Target, a bacterial YgiT-type zinc finger domain-containing protein: MNPDFCEYCNAPLNGSEKLVTVYRRRKGQHFIFEHVPARVCPRCGERYFSAKVVREMDRLMRKRKTRASIVPVPVIALKPAV

Starting binder, a nanobody (VHH): QVQLVESGGGLVQAGDSLRLACAASGITEGITTMGWFRQAPGKEREYIARIKTSSGITYYADSVKGRYTISRDNAKNTAYLQMNSLKPEDTANYYCAAIQRDLYSGPRNRTVYWGQGTQVTVSS

A model of the two together, with the target as the first chain:
């Protein structure tokens, strides 16, 4: 495996793999993915996902599966500054 | 999905030049960085060069500095690697990588894509 570098601070990403929580939105629907594998820059927190992982999240959002846990989440509109 | 297709590899002689191209398609949210890596048989993949798309700033590994130039055509979403003064030790499979923003998952999230590679063989 070749080392990757953080595009912001140039820190190496070898050994920086973690499981993270990812929020995604599709066609007005909100999704929270837990335990998503990513490389996380230890200096600046940038998160890097493989294309395979992103394709899987996209697939799961398209299918509207009932295997997800459903939790009520407040959606609060912050009015634009006038 | 972003797809990366490398081209321009081949068999050349020491001292020759070669230009690799990496064409990106399927871009939805903008490529922030494109880069090149190589892997010789029995060795780990080696970082070569990268270019940031917005600033145009380039970075090079010491092993190729002064001999290789990375550039990008933003209109074609294509990165180029100009390789001059090639040596037999440059023989490897050359891979393109690209980083796309993932704005739907948040401002700090990036997706990394890899091409399938193009072979460069430098004979003495």

The site centers on the target strand from Gly45 to Ser50, along which the binder's CDR3 pairs through backbone hydrogen bonds. It includes Arg24 on another strand, helical Ala51 and Val54, and an N-terminal loop whose Glu7 meets CDR1 and CDR2. Residues are numbered sequentially along each chain, without an antibody scheme. All structures and binding effects described here are computed, and none is measured. Each trial modifies the parent, the best design up to that point.

## Trial 1: positions 32, 104, 108 and 110

This trial combines p.Thr32Leu, p.Tyr104Phe, p.Arg108Tyr and p.Arg110Lys. In the parent, Thr32 hydrogen-bonds to target Glu7, and Tyr104 grazes target residues 23–25. Arg108 contacts target Cys44, Glu46 and Arg47, while Arg110 pairs with the strand, forms salt bridges with Glu7 and Glu46, and touches Tyr8 and Tyr48.

The predicted effect on binding is negligible, and the parent stays. Leu32 loses the hydrogen bond, Phe104 remains marginal, and binder Tyr59 gains packing on target Asn10. Tyr108 and Lys110 keep the strand pairing, and Lys110 still meets Glu46 and Tyr48, which may explain why the lost contacts are tolerated.

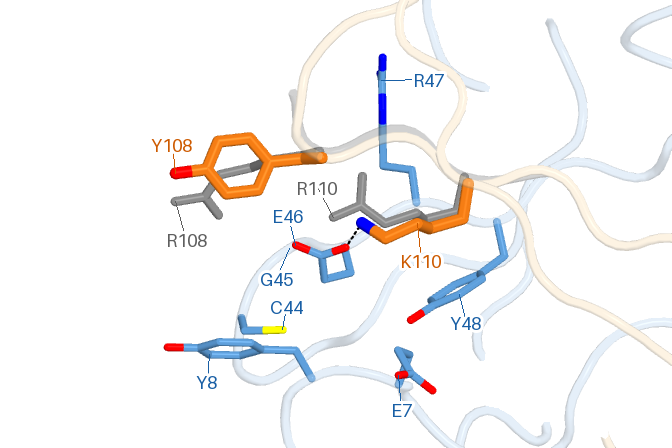
Substitutions p.Arg110Lys and p.Arg108Tyr near target Glu7, Glu46 and Arg47, with old side chains gray, new ones orange and target residues blue. Dashes in these pictures mark polar contacts in a single prediction; the discussion ignores those that don't recur across predictions.

## Trial 2: position 53

The substitution p.Thr53Ile alters a CDR2 residue with no persistent target contact. The modeled complex suggests that binding is essentially unchanged, and the parent stays. Ile53 also lies clear of the target, while binder Arg110 loses contact with target Tyr8 at no apparent cost.

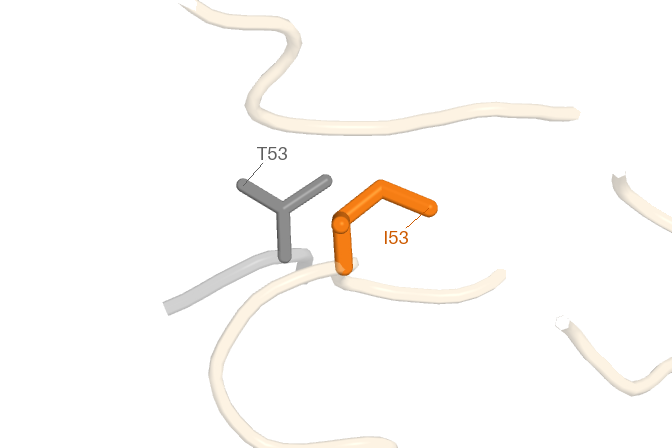
Substitution p.Thr53Ile, with no target residue near enough to draw.

## Trial 3: position 104

In CDR3, p.Tyr104Arg replaces a ring that only brushes target Tyr23, Arg24 and Arg25. By the model's reckoning, the variant binds more strongly and becomes the parent. Arg104 packs against target Arg24 and forms a salt bridge with helical Asp58. In this background, the new ion pair probably outweighs repulsion between the arginines.

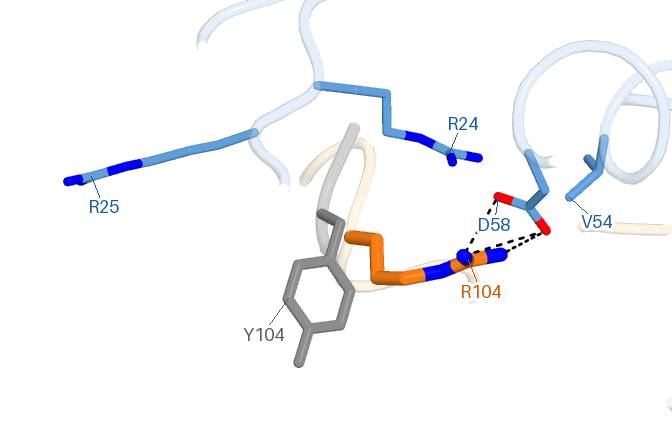
Substitution p.Tyr104Arg with target Arg24, Arg25, Val54 and Asp58.

## Trial 4: position 111

The substitution p.Thr111Trp changes a residue resting against target Ala51 and Val54. The predicted effect is strongly unfavorable, and the parent stays. No reliable bound arrangement emerges, so new contacts cannot be assigned. The indole is plausibly too bulky for the space where strand meets helix.

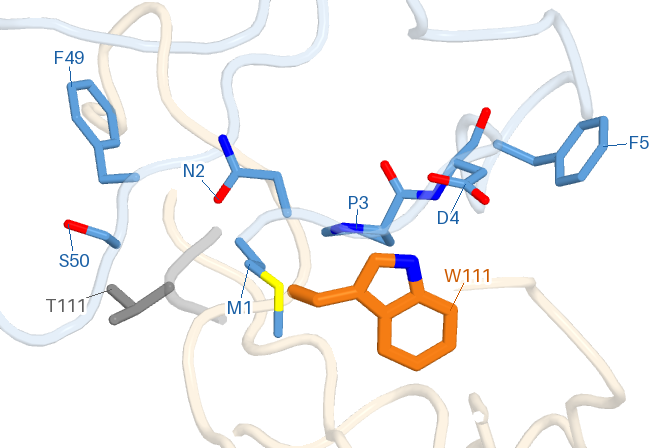
Substitution p.Thr111Trp, laid onto the parent's pose, with target residues 1–5, Phe49 and Ser50.

## Trial 5: position 111

With p.Thr111Ile, the same threonine against target Ala51 and Val54 becomes isoleucine. The modeled complex suggests tighter binding, and the substitution is carried forward. Ile111 touches the same residues. It retains threonine's β-branching, which suits an extended backbone, and probably matches this nonpolar patch better without the hydroxyl.

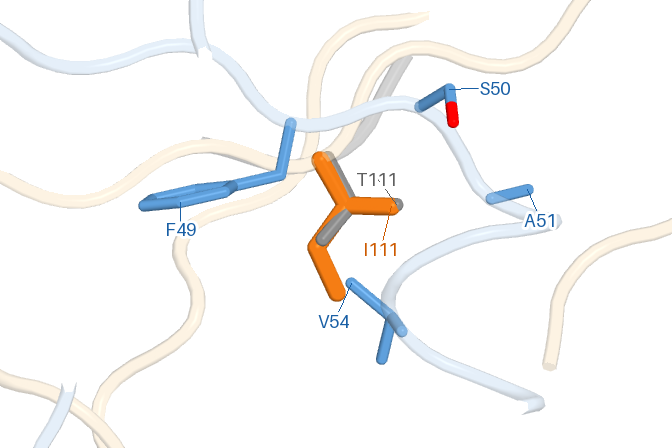
Substitution p.Thr111Ile with target Phe49, Ala51 and Val54.

## Trial 6: position 108

The substitution p.Arg108Lys replaces a residue that lies against target Glu46 and pairs with the Arg47 backbone. By the model's reckoning, the variant binds about as well as the parent, which is retained. Lys108 preserves these contacts and adds a hydrogen bond to the target Cys44 backbone. Either long, basic side chain seems adequate beside Glu46.

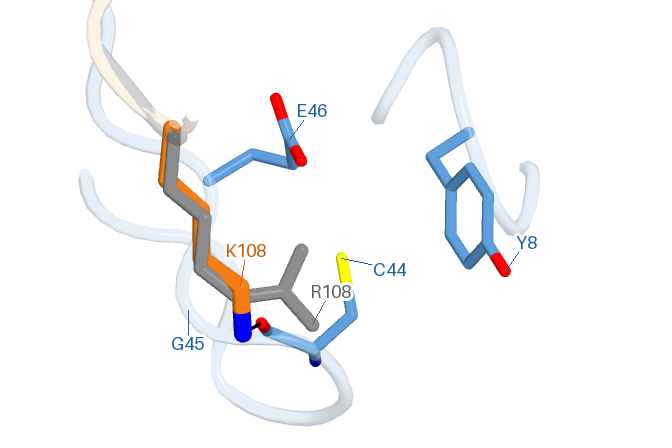
Substitution p.Arg108Lys with target Cys44, Gly45 and Glu46.

## Trial 7: position 112

The substitution p.Val112Leu lengthens a residue that packs against target Tyr48 and shares backbone hydrogen bonds with Phe49 and Ala51. The predicted effect is unfavorable, and the parent stays. Leu112 keeps the backbone bonds but trades Tyr48 for target Pro3. The shorter, β-branched valine probably fits the aromatic ring and the strand geometry better.

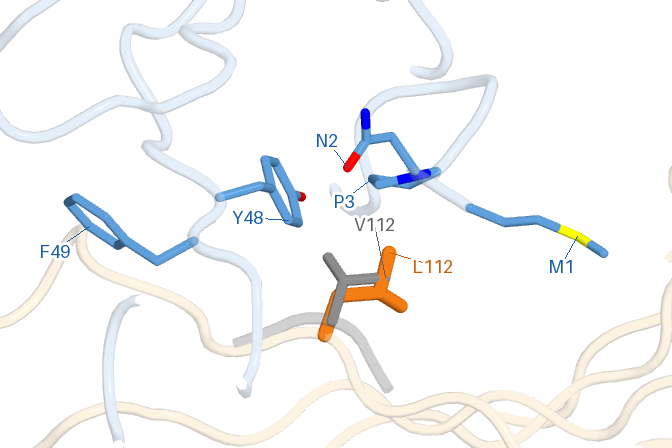
Substitution p.Val112Leu with target Pro3, Tyr48 and Phe49.

## Trial 8: position 99

At the start of CDR3, p.Ile99Met changes another residue that leans on target Tyr48. The modeled complex suggests looser binding, so Ile99 is kept. Met99 still touches Tyr48 and also reaches target Pro3 and Glu7. These contacts do not explain the decline, although ordering a flexible methionine may carry a cost.

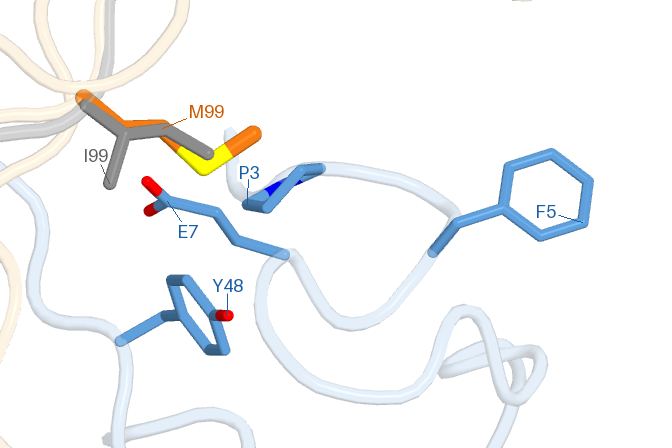
Substitution p.Ile99Met with target Pro3, Glu7 and Tyr48.

## Trial 9: positions 99, 102, 105 and 109

This trial combines p.Ile99Val, p.Asp102Val, p.Ser105Thr and p.Asn109His. In the parent, Ile99 touches target Tyr48, and Arg24 receives a salt bridge from Asp102 and a hydrogen bond from Ser105. Asn109 hydrogen-bonds to target Arg47 and rests on Phe49.

By the model's reckoning, the variant is a much weaker binder, and the parent stays. Val99 keeps Tyr48, while His109 packs against target Val22, Arg47 and Phe49 without the hydrogen bond. Val102 disengages, Thr105 only grazes Arg24, and binder Arg104 stops packing against it. Losing the network around Arg24 is a plausible cause, but no substitution is isolated.

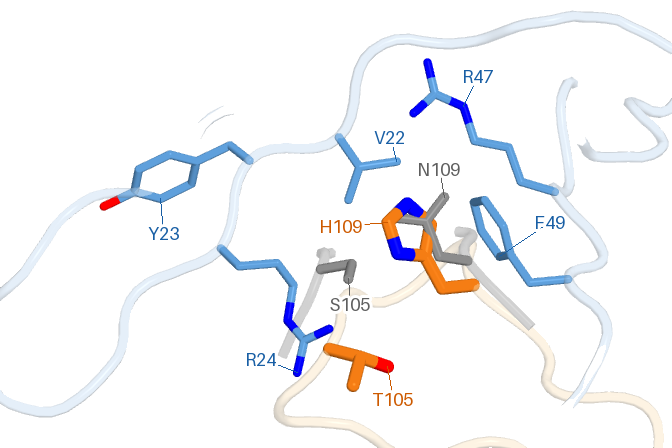
Substitutions p.Asn109His and p.Ser105Thr with target Val22, Arg24, Arg47 and Phe49.

## Trial 10: position 111

The substitution p.Ile111Leu places an isomer at the contact with target Ala51 and Val54. The predicted effect is strongly unfavorable, and the parent stays. The model finds no dependable complex. Leucine matches isoleucine in size and hydrophobicity but branches farther from the backbone, so shape appears to matter here.

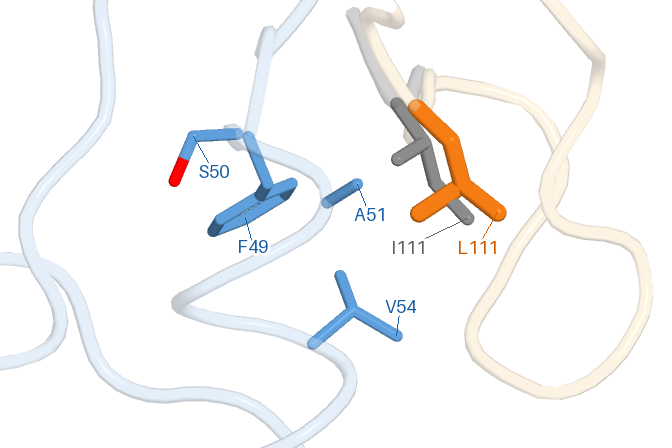
Substitution p.Ile111Leu with target Phe49, Ala51 and Val54.

## Trial 11: position 111

The substitution p.Ile111Pro puts a cyclic residue where isoleucine meets target Ala51 and Val54. The modeled complex suggests far looser binding, and Ile111 is retained. The binder's placement is uncertain. Proline restricts the backbone and may disrupt the strand pairing made by binder Arg110 and Val112 on either side.

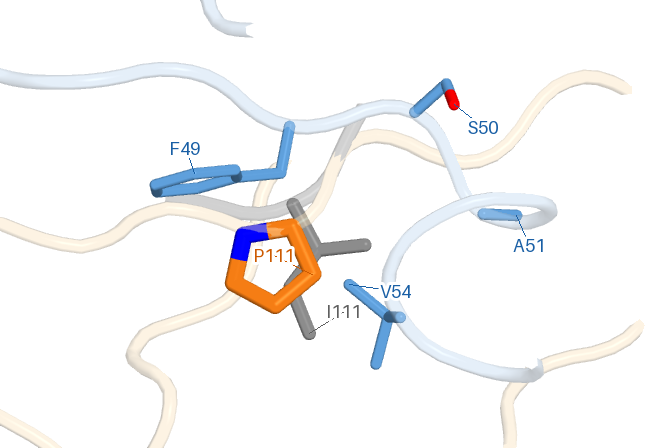
Substitution p.Ile111Pro with target Phe49, Ala51 and Val54.

## Trial 12: positions 104, 110, 111 and 113

This trial combines p.Arg104Thr, p.Arg110Glu, p.Ile111Val and p.Tyr113Gln. In the parent, Arg104 contacts target Arg24 and Asp58, and Arg110 pairs with the strand, touches Tyr48 and forms salt bridges with Glu7 and Glu46. Ile111 and Tyr113 both meet target Ala51, with Ile111 also reaching Val54.

By the model's reckoning, the variant binds far more weakly, and the parent stays. No trustworthy pose results. Charge reversal at 110 beside the target's glutamates is a likely contributor, but the combination leaves each substitution's effect unresolved, including that of β-branched Val111.

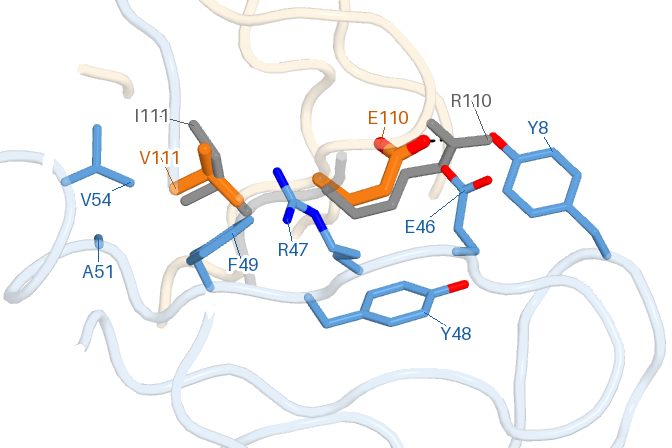
Substitutions p.Arg110Glu and p.Ile111Val with target Glu46, Tyr48, Ala51 and Val54.

## Trial 13: positions 53, 104, 109 and 111

Here p.Thr53Ile, p.Arg104Tyr, p.Asn109Asp and p.Ile111Thr are combined. In the parent, Thr53 lies off the interface. Arg104 meets target Arg24 and Asp58, Asn109 meets Arg47 and Phe49, and Ile111 meets Ala51 and Val54.

The predicted effect is unfavorable, and the parent stays. Ile53 remains clear of the target, and Thr111 touches the same patch as isoleucine. Tyr104 packs against Arg24 but loses Asp58, while Asp109 keeps Phe49 and gains a salt bridge with Arg47. Both earlier improvements are reversed, which may outweigh this new ion pair.

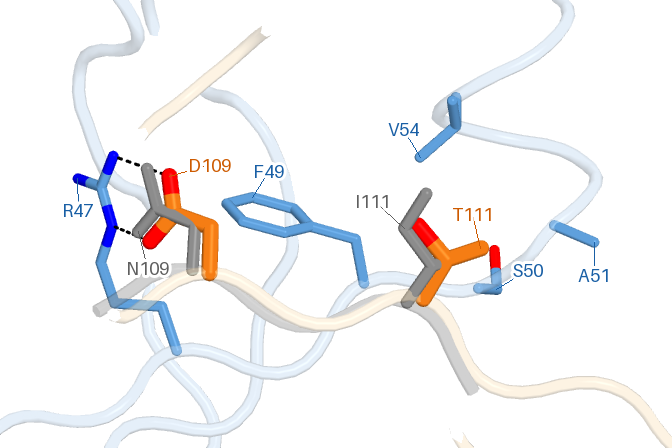
Substitutions p.Ile111Thr and p.Asn109Asp with target Arg47, Phe49, Ala51 and Val54.

## Trial 14: position 109

The substitution p.Asn109Trp replaces the amide that hydrogen-bonds to target Arg47 and rests on Phe49. The modeled complex suggests much looser binding, so the parent stays. Trp109 packs against Phe49 and Arg24 but loses Arg47, and binder Arg104 no longer packs against Arg24. The large ring probably crowds this region while removing a polar partner for Arg47.

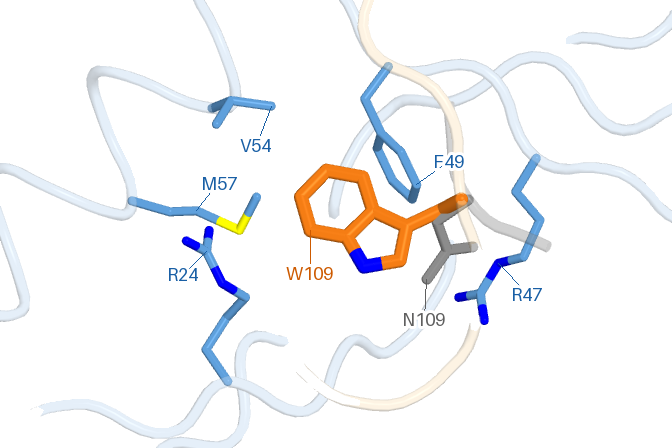
Substitution p.Asn109Trp with target Arg24, Arg47 and Phe49.

## Trial 15: positions 32, 102, 104 and 108

This trial combines p.Thr32Glu, p.Asp102Gly, p.Arg104Lys and p.Arg108Ser. In the parent, Thr32 hydrogen-bonds to target Glu7, Asp102 forms a salt bridge with Arg24, Arg104 meets Arg24 and Asp58, and Arg108 contacts Glu46 and Arg47.

By the model's reckoning, the variant is a far weaker binder, and the parent stays. No bound geometry is assigned with confidence. An acid beside target Glu7 and the loss of binder Asp102 are both plausible liabilities, though neither is tested alone.

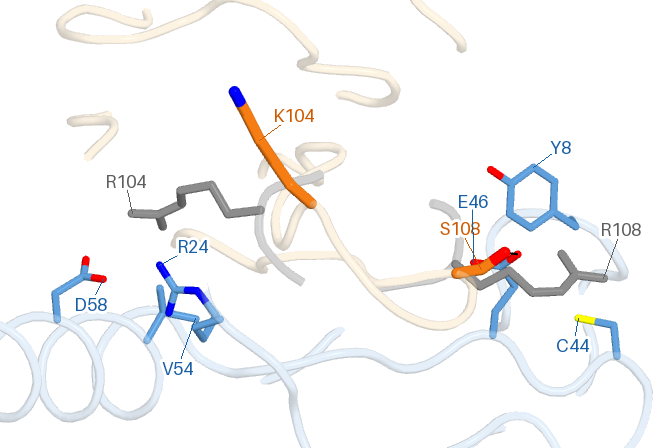
Substitutions p.Arg108Ser and p.Arg104Lys with target Arg24, Glu46 and Asp58.

## Trial 16: positions 53, 104, 108 and 109

Here p.Thr53Ile, p.Arg104Tyr, p.Arg108Lys and p.Asn109Asp are combined. In the parent, Thr53 makes no lasting contact. Arg104 meets target Arg24 and Asp58, Arg108 meets Glu46 and Arg47, and Asn109 meets Arg47 and Phe49.

The predicted effect is favorable, and all four substitutions are carried forward. Tyr104 now pairs with the target Arg25 backbone and packs against Arg26. Lys108 adds a hydrogen bond to the Cys44 backbone, Asp109 forms a salt bridge with Arg47, and Ile53 stays clear. Binder Ser105 bonds to the target Tyr23 backbone and Thr33 packs against Glu7, while Arg110 loses its Glu7 salt bridge.

The new backbone bonds and ion pair may compensate for losing Asp58, but no substitution can be credited alone. This variant differs from that of trial 13 only in having Lys108 and Ile111, consistent with the earlier predicted benefit of isoleucine.

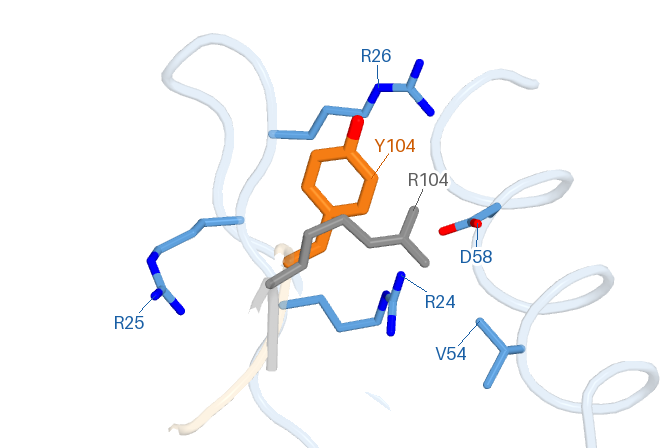
Substitution p.Arg104Tyr with target Arg24, Arg25, Arg26 and Asp58.

## Resulting design

The best design overall comes from trial 16: QVQLVESGGGLVQAGDSLRLACAASGITEGITTMGWFRQAPGKEREYIARIKISSGITYYADSVKGRYTISRDNAKNTAYLQMNSLKPEDTANYYCAAIQRDLYSGPKDRIVYWGQGTQVTVSS

It differs from the start by p.Thr53Ile, p.Arg108Lys, p.Asn109Asp and p.Thr111Ile, with position 104 restored to tyrosine. It is predicted to bind far better than the starting nanobody, with moderate confidence in the interface.

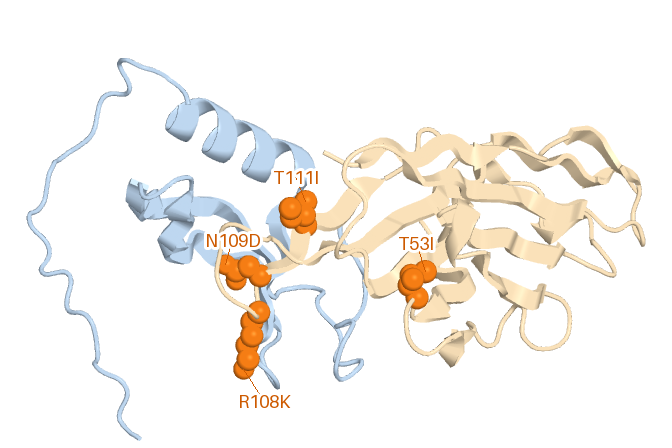
The final complex, with the target pale blue, the binder pale orange and side chains differing from the start as orange spheres.

## What the target favors

The predictions favor a CDR3 whose residues 108–112 pair with the target backbone from Arg47 to Ala51. Binder position 111 is especially selective, preferring β-branched, nonpolar isoleucine against target Ala51 and Val54. Binder Ile99 and Val112 suit target Tyr48.

Around this core, the favored designs match local charge. Binder Asp102 faces target Arg24, a small polar or acidic residue at 109 faces Arg47, and a basic residue at 110 faces Glu46. Binder Thr32, Thr33 and Lys52 engage target Glu7. Position 108 accepts arginine or lysine, and 53 tolerates isoleucine. Position 104 depends on context, with arginine reaching target Asp58 or tyrosine lying against Arg26.

The predictions disfavor tryptophan, leucine or proline at 111, tryptophan at 109, leucine at 112 and methionine at 99. They also argue against removing Asp102 or placing acids at 32 or 110, although that evidence comes only from combined substitutions.